Scientist: This site on the copper chaperone CopZ mixes acidic and basic side chains with hydrophobic ones, across a helix and neighboring loops. How does a nanobody cover the greasy parts while satisfying the charges?

The target is: MRTMKKAVFQMEPFSCPSCVKKIEGALARANGVQKVKVLFHSNKVRVEFDEAIVAANDLQELIEKLGYPVLSLKVA

The starting nanobody is: EVQLVESGGGLVQPGGSLRLSCAASGRTDSINRMAWFRQAPGQEREFVAGIKIITDRTLYADSVRGRFTNSRDNSKNTLYLQMNSLRAEDTAVYYCAARNPLNKKDDFEVAEMNYWGQGTLVTVSS

The two are predicted to dock like this:
Amino acid sequence: MRTMKKAVFQMEPFSCPSCVKKIEGALARANGVQKVKVLFHSNKVRVEFDEAIVAANDLQELIEKLGYPVLSLKVA
Amino acid sequence: EVQLVESGGGLVQPGGSLRLSCAASGRTDSINRMAWFRQAPGQEREFVAGIKIITDRTLYADSVRGRFTNSRDNSKNTLYLQMNSLRAEDTAVYYCAARNPLNKKDDFEVAEMNYWGQGTLVTVSS
């Protein structure tokens, strides 16, 4: 049984390139996160994660703690 | 396969303070929540204070807000509960609990917790 999931976070428009590194760095350091991609022009953050180790809502809270509001979350 | 061991309980006068500890061992990398619950005689087990591991965000029951502080030592996998301004109604067995993220709906419901310690007794009496 697979526990790997993909989450896509819809973000408010990014205003600076440094947002990309800050978000990617914080998410990459989180236990259970395999891949992170900030889609700067689409205002999305894509994360592959192990749902047995971390919940998608936990990752949303981490992004928001950094100061970046999340508008919506889809998990597949 | 997670073991939780509480310590720090005891007898204290009203207005006093105690610090409880909960040491976690085993597969602690699968835990996304840790919490304290308590149970007084004849009562159901109730939530006291909780912590969300990834953000260190703490939540408190209204009855303890401002008096109890939840904290965690990342290097020791240890959860602490600092209890100040203790009252007689705080008398209970205090339990440490932990959960993993899989198939869970609520953050700090008794039914959602996967692992429990044996408890430590706190008695507040003059």

Colleague: All structures and binding outcomes here come from modeled complexes, not measurements. Numbering is sequential along each chain, without an antibody scheme. Each variant is made from, and compared with, the best design so far, called the reference.

Scientist: Does Leu102Arg, in CDR3, compromise recognition of the target?

Colleague: No, predicted recognition is about the same. Leucine rests against target Glu51, whereas arginine only grazes target Ala55 and Asn57. That leucine contact seems dispensable.

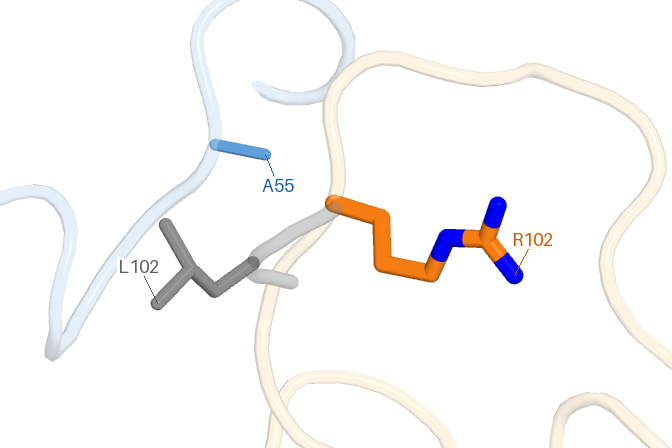
Leu102Arg near target Ala55, with the old binder overlaid on the new pose (old side chain gray, new orange, target blue). These views use one predicted model apiece and draw its polar contacts as dashes; the discussion ignores those that don't recur across predictions.

Scientist: Claim: Ser30Thr+Thr55Phe is a better binder than the reference. Agree or disagree?

Colleague: Disagree; it is predicted to bind worse, with no reliable pose. Ser30 in CDR1 only brushes target Ala52. Thr55 in CDR2 lies against target Glu61, Leu62 and Lys65, with a backbone hydrogen bond to that lysine. A ring may crowd this spot, but either mutation could be responsible.

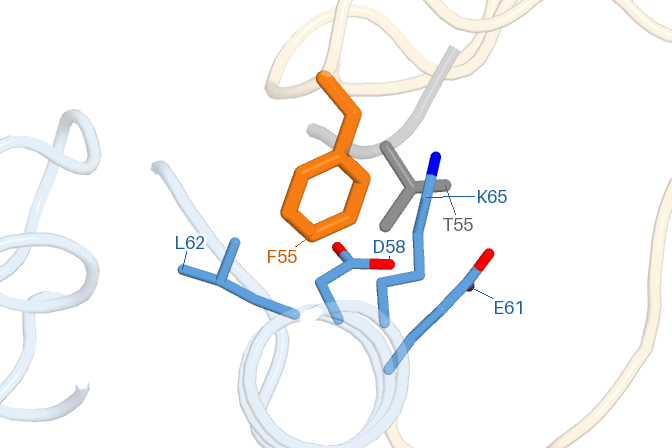
Thr55Phe with target Asp58, Glu61, Leu62 and Lys65.

Scientist: Does Thr55Tyr bind less or more avidly than the reference?

Colleague: Far less avidly, by prediction. No dependable pose emerges, so I can only infer that tyrosine is too large for threonine's place against the helix.

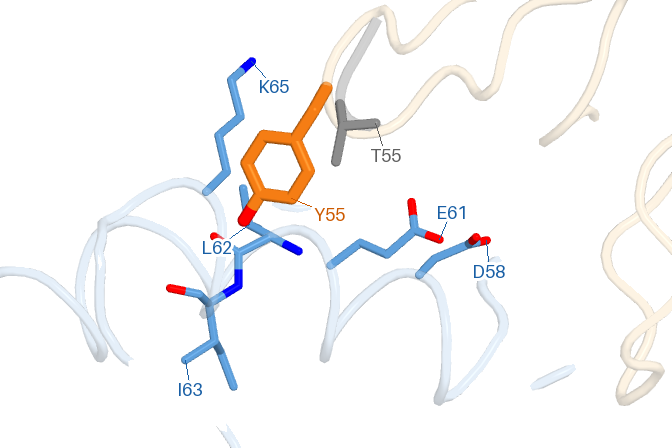
Thr55Tyr overlaid on the reference pose, near target Glu61, Leu62 and Lys65.

Scientist: Quick question: does Pro101Met improve binding?

Colleague: No, predicted binding stays about the same. This CDR3 proline covers the target loop from Ala52 to Ala55. Methionine keeps Ile53 and Val54 and forms a backbone-to-backbone hydrogen bond with Ala52. Elsewhere, binder Asp29, Asn32 and Ile54 gain contacts while Thr55 and Leu102 lose packing, which may even out.

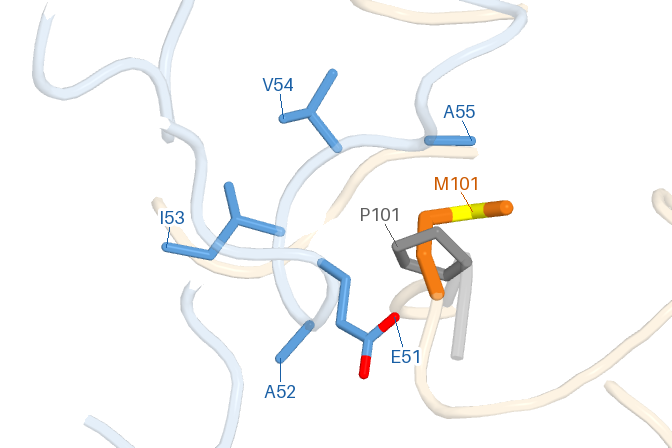
Pro101Met beside the target loop from Glu51 to Ala55.

Scientist: True or false: Asp29Ser+Pro101Ser strengthens binding.

Colleague: False; predicted binding is much weaker, and the placement becomes uncertain. Asp29 in CDR1 only skims target Asn31 and Ile53. A small polar serine may poorly replace proline's nonpolar cover on the loop, though the two mutations can't be separated.

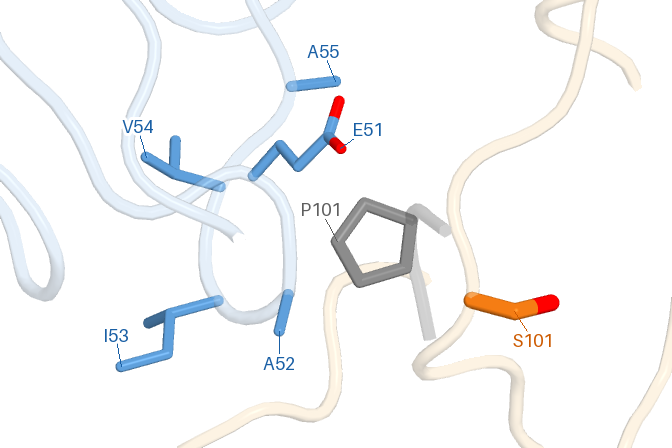
Pro101Ser overlaid on the reference pose, beside target Glu51 to Ala55.

Scientist: Does Asn32Thr+Thr55Lys compromise recognition?

Colleague: Yes, severely in the model, leaving no credible pose. Asn32 in CDR1 hydrogen-bonds to target Asp58, which threonine may not reach. Lysine would bring length and positive charge near target Lys65. Either could hurt.

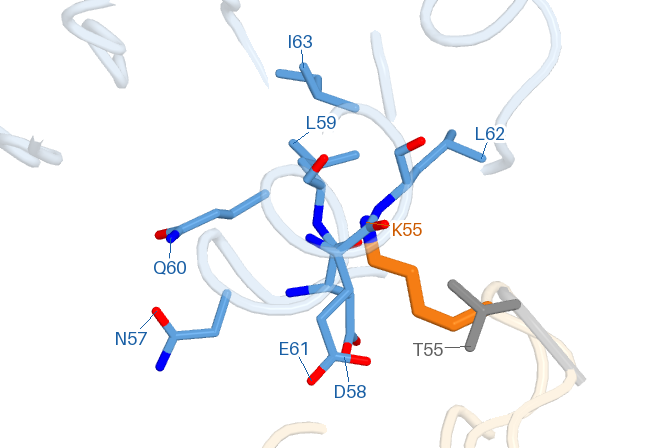
Thr55Lys overlaid on the reference pose, beside target Asn57 to Ile63.

Scientist: Claim: Thr55Arg is a better binder. Agree or disagree?

Colleague: Disagree; it is predicted to bind far worse. Arginine could in principle pair with target Glu61, but no convincing complex forms. Its length probably disturbs the close fit threonine has.

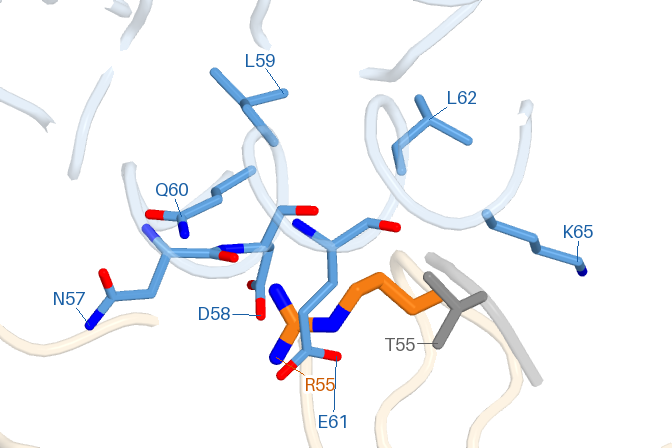
Thr55Arg overlaid on the reference pose, near target Glu61, Leu62 and Lys65.

Scientist: Is Pro101Tyr a less or more avid binder?

Colleague: Much less avid, the model says, and it has no settled pose. Swapping compact proline for a large ring may disturb the fit against target Ala52 to Ala55, at least in this background.

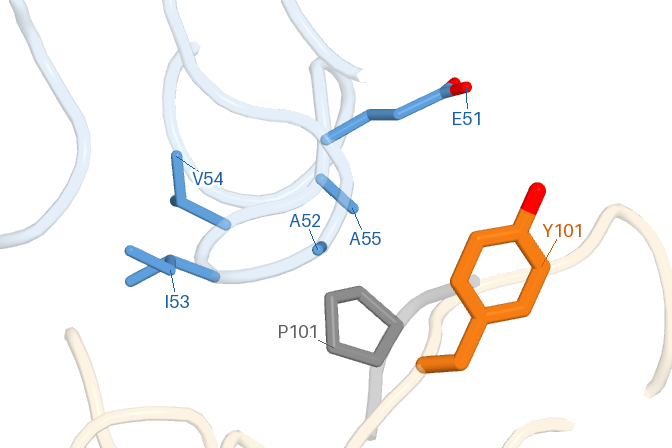
Pro101Tyr overlaid on the reference pose, beside target Glu51 to Ala55.

Scientist: Does Asn32Tyr+Arg33Tyr make it bind better?

Colleague: No, it is expected to bind far worse, without a trustworthy pose. In the reference, both CDR1 residues hold target Asp58, Asn32 by a hydrogen bond and Arg33 by a salt bridge. Two bulky, neutral rings probably serve that carboxylate poorly.

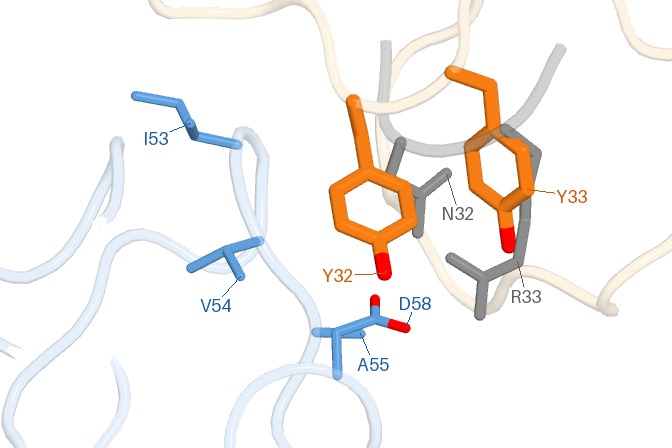
Asn32Tyr+Arg33Tyr with target Ile53, Val54, Ala55 and Asp58.

Scientist: True or false: Arg33Leu strengthens binding.

Colleague: False; computed binding falls sharply and no clear pose remains. Leucine offers target Asp58 neither charge nor hydrogen bonds. With Asn32 unchanged, this suggests the salt bridge is an anchor.

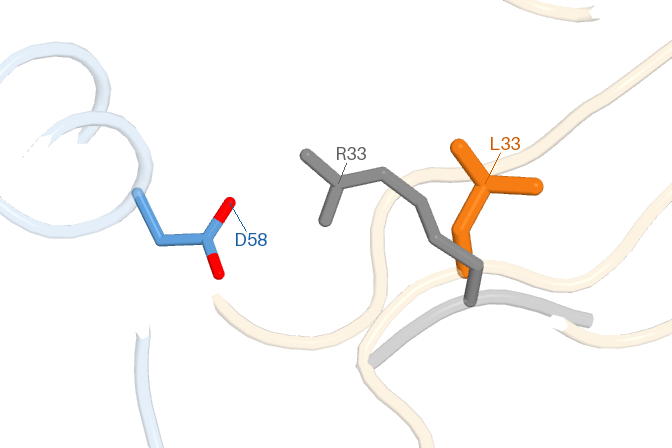
Arg33Leu with target Asp58.

Scientist: Does Thr55Glu compromise recognition?

Colleague: Yes, predicted recognition drops steeply, with no reliable placement. Glutamate might suit target Lys65 but would also neighbor target Glu61. Since aromatic, positive and negative replacements all fare badly, size or shape seems the common problem.

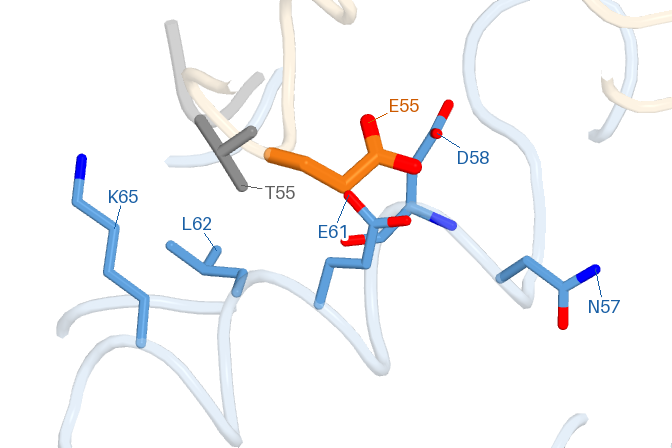
Thr55Glu overlaid on the reference pose, near target Glu61, Leu62 and Lys65.

Scientist: Claim: Ile54Leu+Pro101Tyr is a better binder. Agree or disagree?

Colleague: Disagree; it is predicted to be about equal. Ile54 in CDR2 nestles against target Ala30, Asp58 and Leu62, and leucine adds Leu59. Tyr101 keeps only Ala52 of the target loop, and other contacts shift, including loss of binder Asn32's hydrogen bond. Because Pro101Tyr alone does so poorly, leucine appears to compensate, perhaps by filling its hydrophobic patch better.

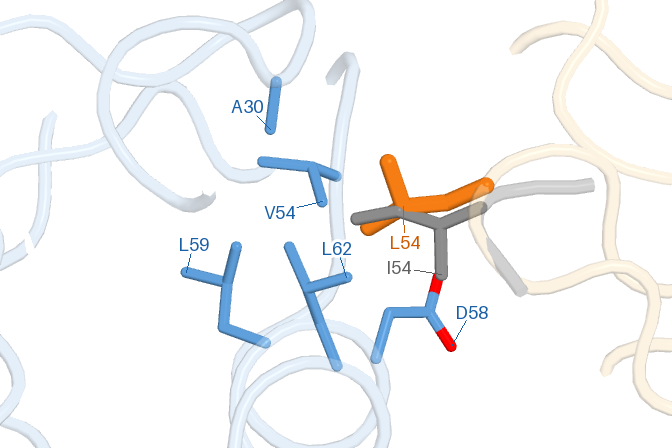
Ile54Leu with target Ala30, Val54, Asp58, Leu59 and Leu62.

Scientist: Does Ile54Leu+Arg57Thr bind less or more avidly?

Colleague: More avidly, by prediction, so it becomes the reference. Leucine again reaches target Leu59. In CDR2, Arg57 only grazes target Glu61, and threonine only grazes target Lys65. Fuller packing could help, as could removing a positive charge near that lysine, but I can't divide the credit.

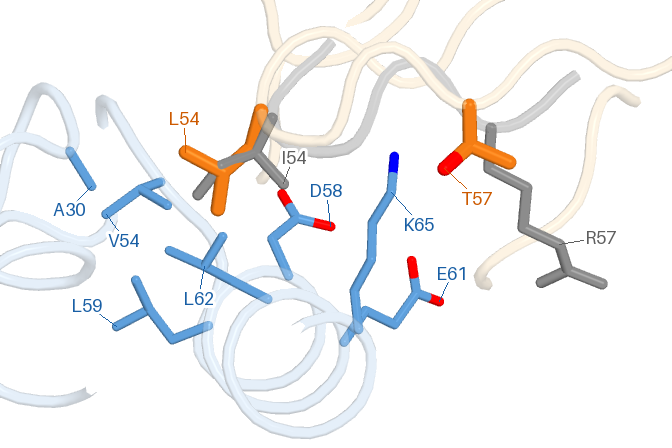
Ile54Leu+Arg57Thr with target Ala30, Leu59, Glu61, Leu62 and Lys65.

Scientist: Does Lys52His improve binding?

Colleague: No, modeled binding is worse. This CDR2 lysine forms a salt bridge with target Glu61. Histidine, shorter and mostly neutral, manages a hydrogen bond, suggesting that the full charge matters.

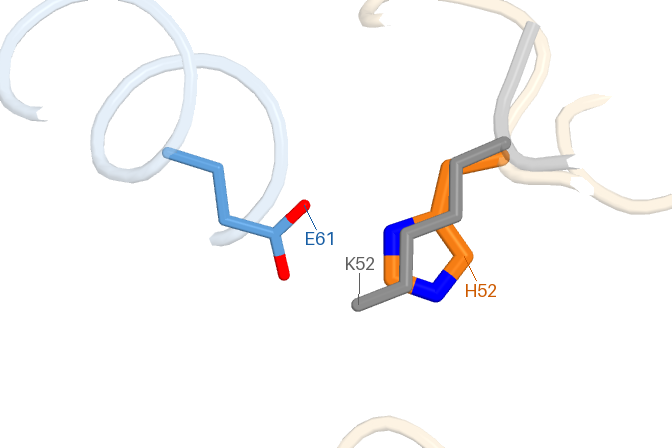
Lys52His with target Glu61.

Scientist: True or false: Asp106Ser strengthens binding.

Colleague: True, predicted binding improves, and the mutation joins the reference. Asp106 in CDR3 sits close to target Glu61, like charge against like. Serine makes no lasting contact, so relief of repulsion is the likely benefit. Binder Asp29 also gains a backbone hydrogen bond to target Asn31.

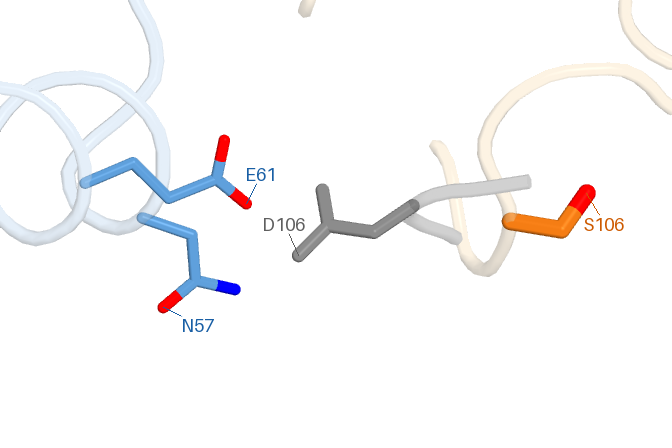
Asp106Ser with target Asn57 and Glu61.

Scientist: Does Asp56Gly compromise recognition?

Colleague: No, predicted recognition improves, and this is the new reference. Neither residue steadily touches the target, but the CDR2 neighbors gain hydrogen bonds: Thr55 to target Glu61, and Thr57 to target Glu61 and Lys65. Glycine may let the loop settle closer, and losing another negative charge may help.

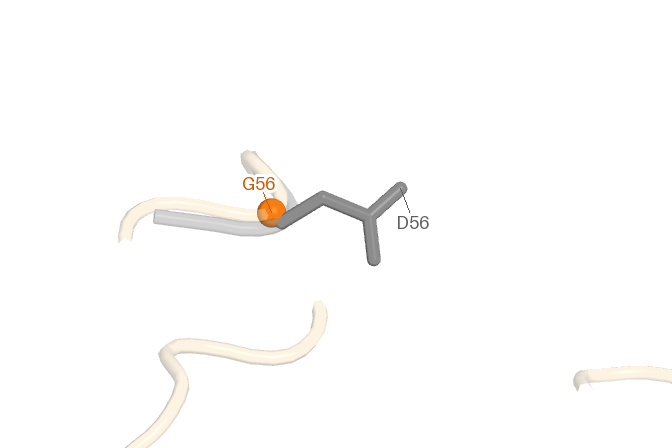
Asp56Gly, with no target residue close enough to be drawn.

Scientist: Claim: Asn32Tyr+Leu54Phe is a better binder. Agree or disagree?

Colleague: Disagree; it is predicted to bind far worse and lacks a dependable pose. Tyrosine replaces a hydrogen-bond partner of target Asp58, and phenylalanine may overfill the space by target Ala30, Leu59 and Leu62. Either could be the cause.

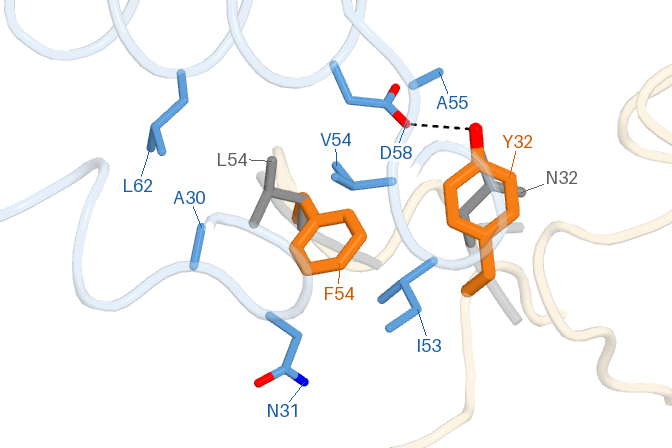
Asn32Tyr+Leu54Phe with target Ala30, Asn31, Asp58 and Leu62.

Scientist: Does Leu54Ile+Thr57Leu bind less or more avidly?

Colleague: Far less avidly in the prediction, with no convincing pose, so the reference stands. Leucine's side chain cannot make Thr57's hydrogen bonds to target Glu61 and Lys65, and isoleucine earlier fell short of target Leu59. Their separate costs are unknown.

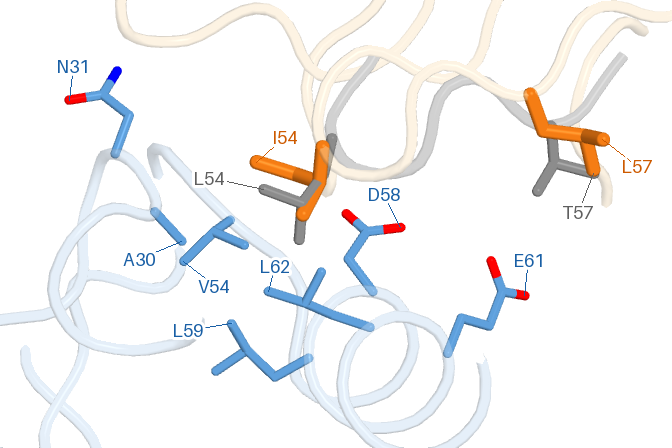
Leu54Ile+Thr57Leu with target Ala30, Leu59, Glu61 and Leu62.

Scientist: Which design comes out best overall?

Colleague: The one carrying Ile54Leu+Asp56Gly+Arg57Thr+Asp106Ser. It is predicted to bind far better than the start, though confidence in its interface is only moderate.

Its sequence is: EVQLVESGGGLVQPGGSLRLSCAASGRTDSINRMAWFRQAPGQEREFVAGIKILTGTTLYADSVRGRFTNSRDNSKNTLYLQMNSLRAEDTAVYYCAARNPLNKKSDFEVAEMNYWGQGTLVTVSS

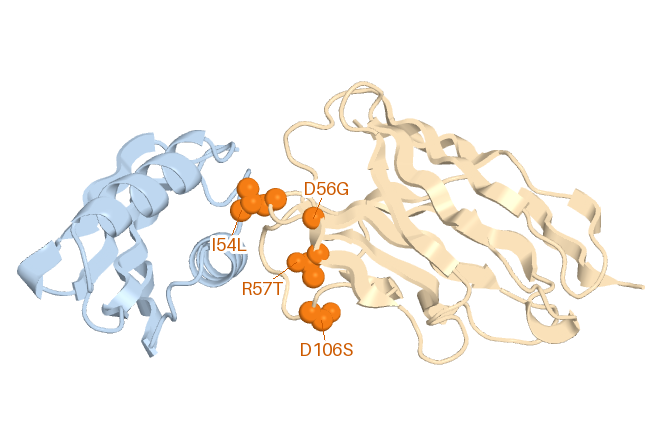
The final complex, target pale blue and binder pale orange, with side chains that differ from the start as orange spheres.

Scientist: So what does this target want from a binder?

Colleague: The predictions favor positive partners for its helix carboxylates: binder Arg33, backed by Asn32, for target Asp58, and binder Lys52 for target Glu61. They favor leucine at binder position 54, against target Ala30, Leu59 and Leu62. Small threonines at binder positions 55 and 57 hydrogen-bond to target Glu61 and Lys65, apparently helped by glycine between them. Proline or methionine at binder position 101 covers the target loop around Ile53 and Val54, while position 102 seems more forgiving.

Avoid larger side chains at binder position 55, neutral replacements for either salt bridge, and negative charge near target Glu61. Treat aromatic rings at binder positions 32, 54 and 101 with caution, although the evidence there comes mostly from paired mutations or depends on the background.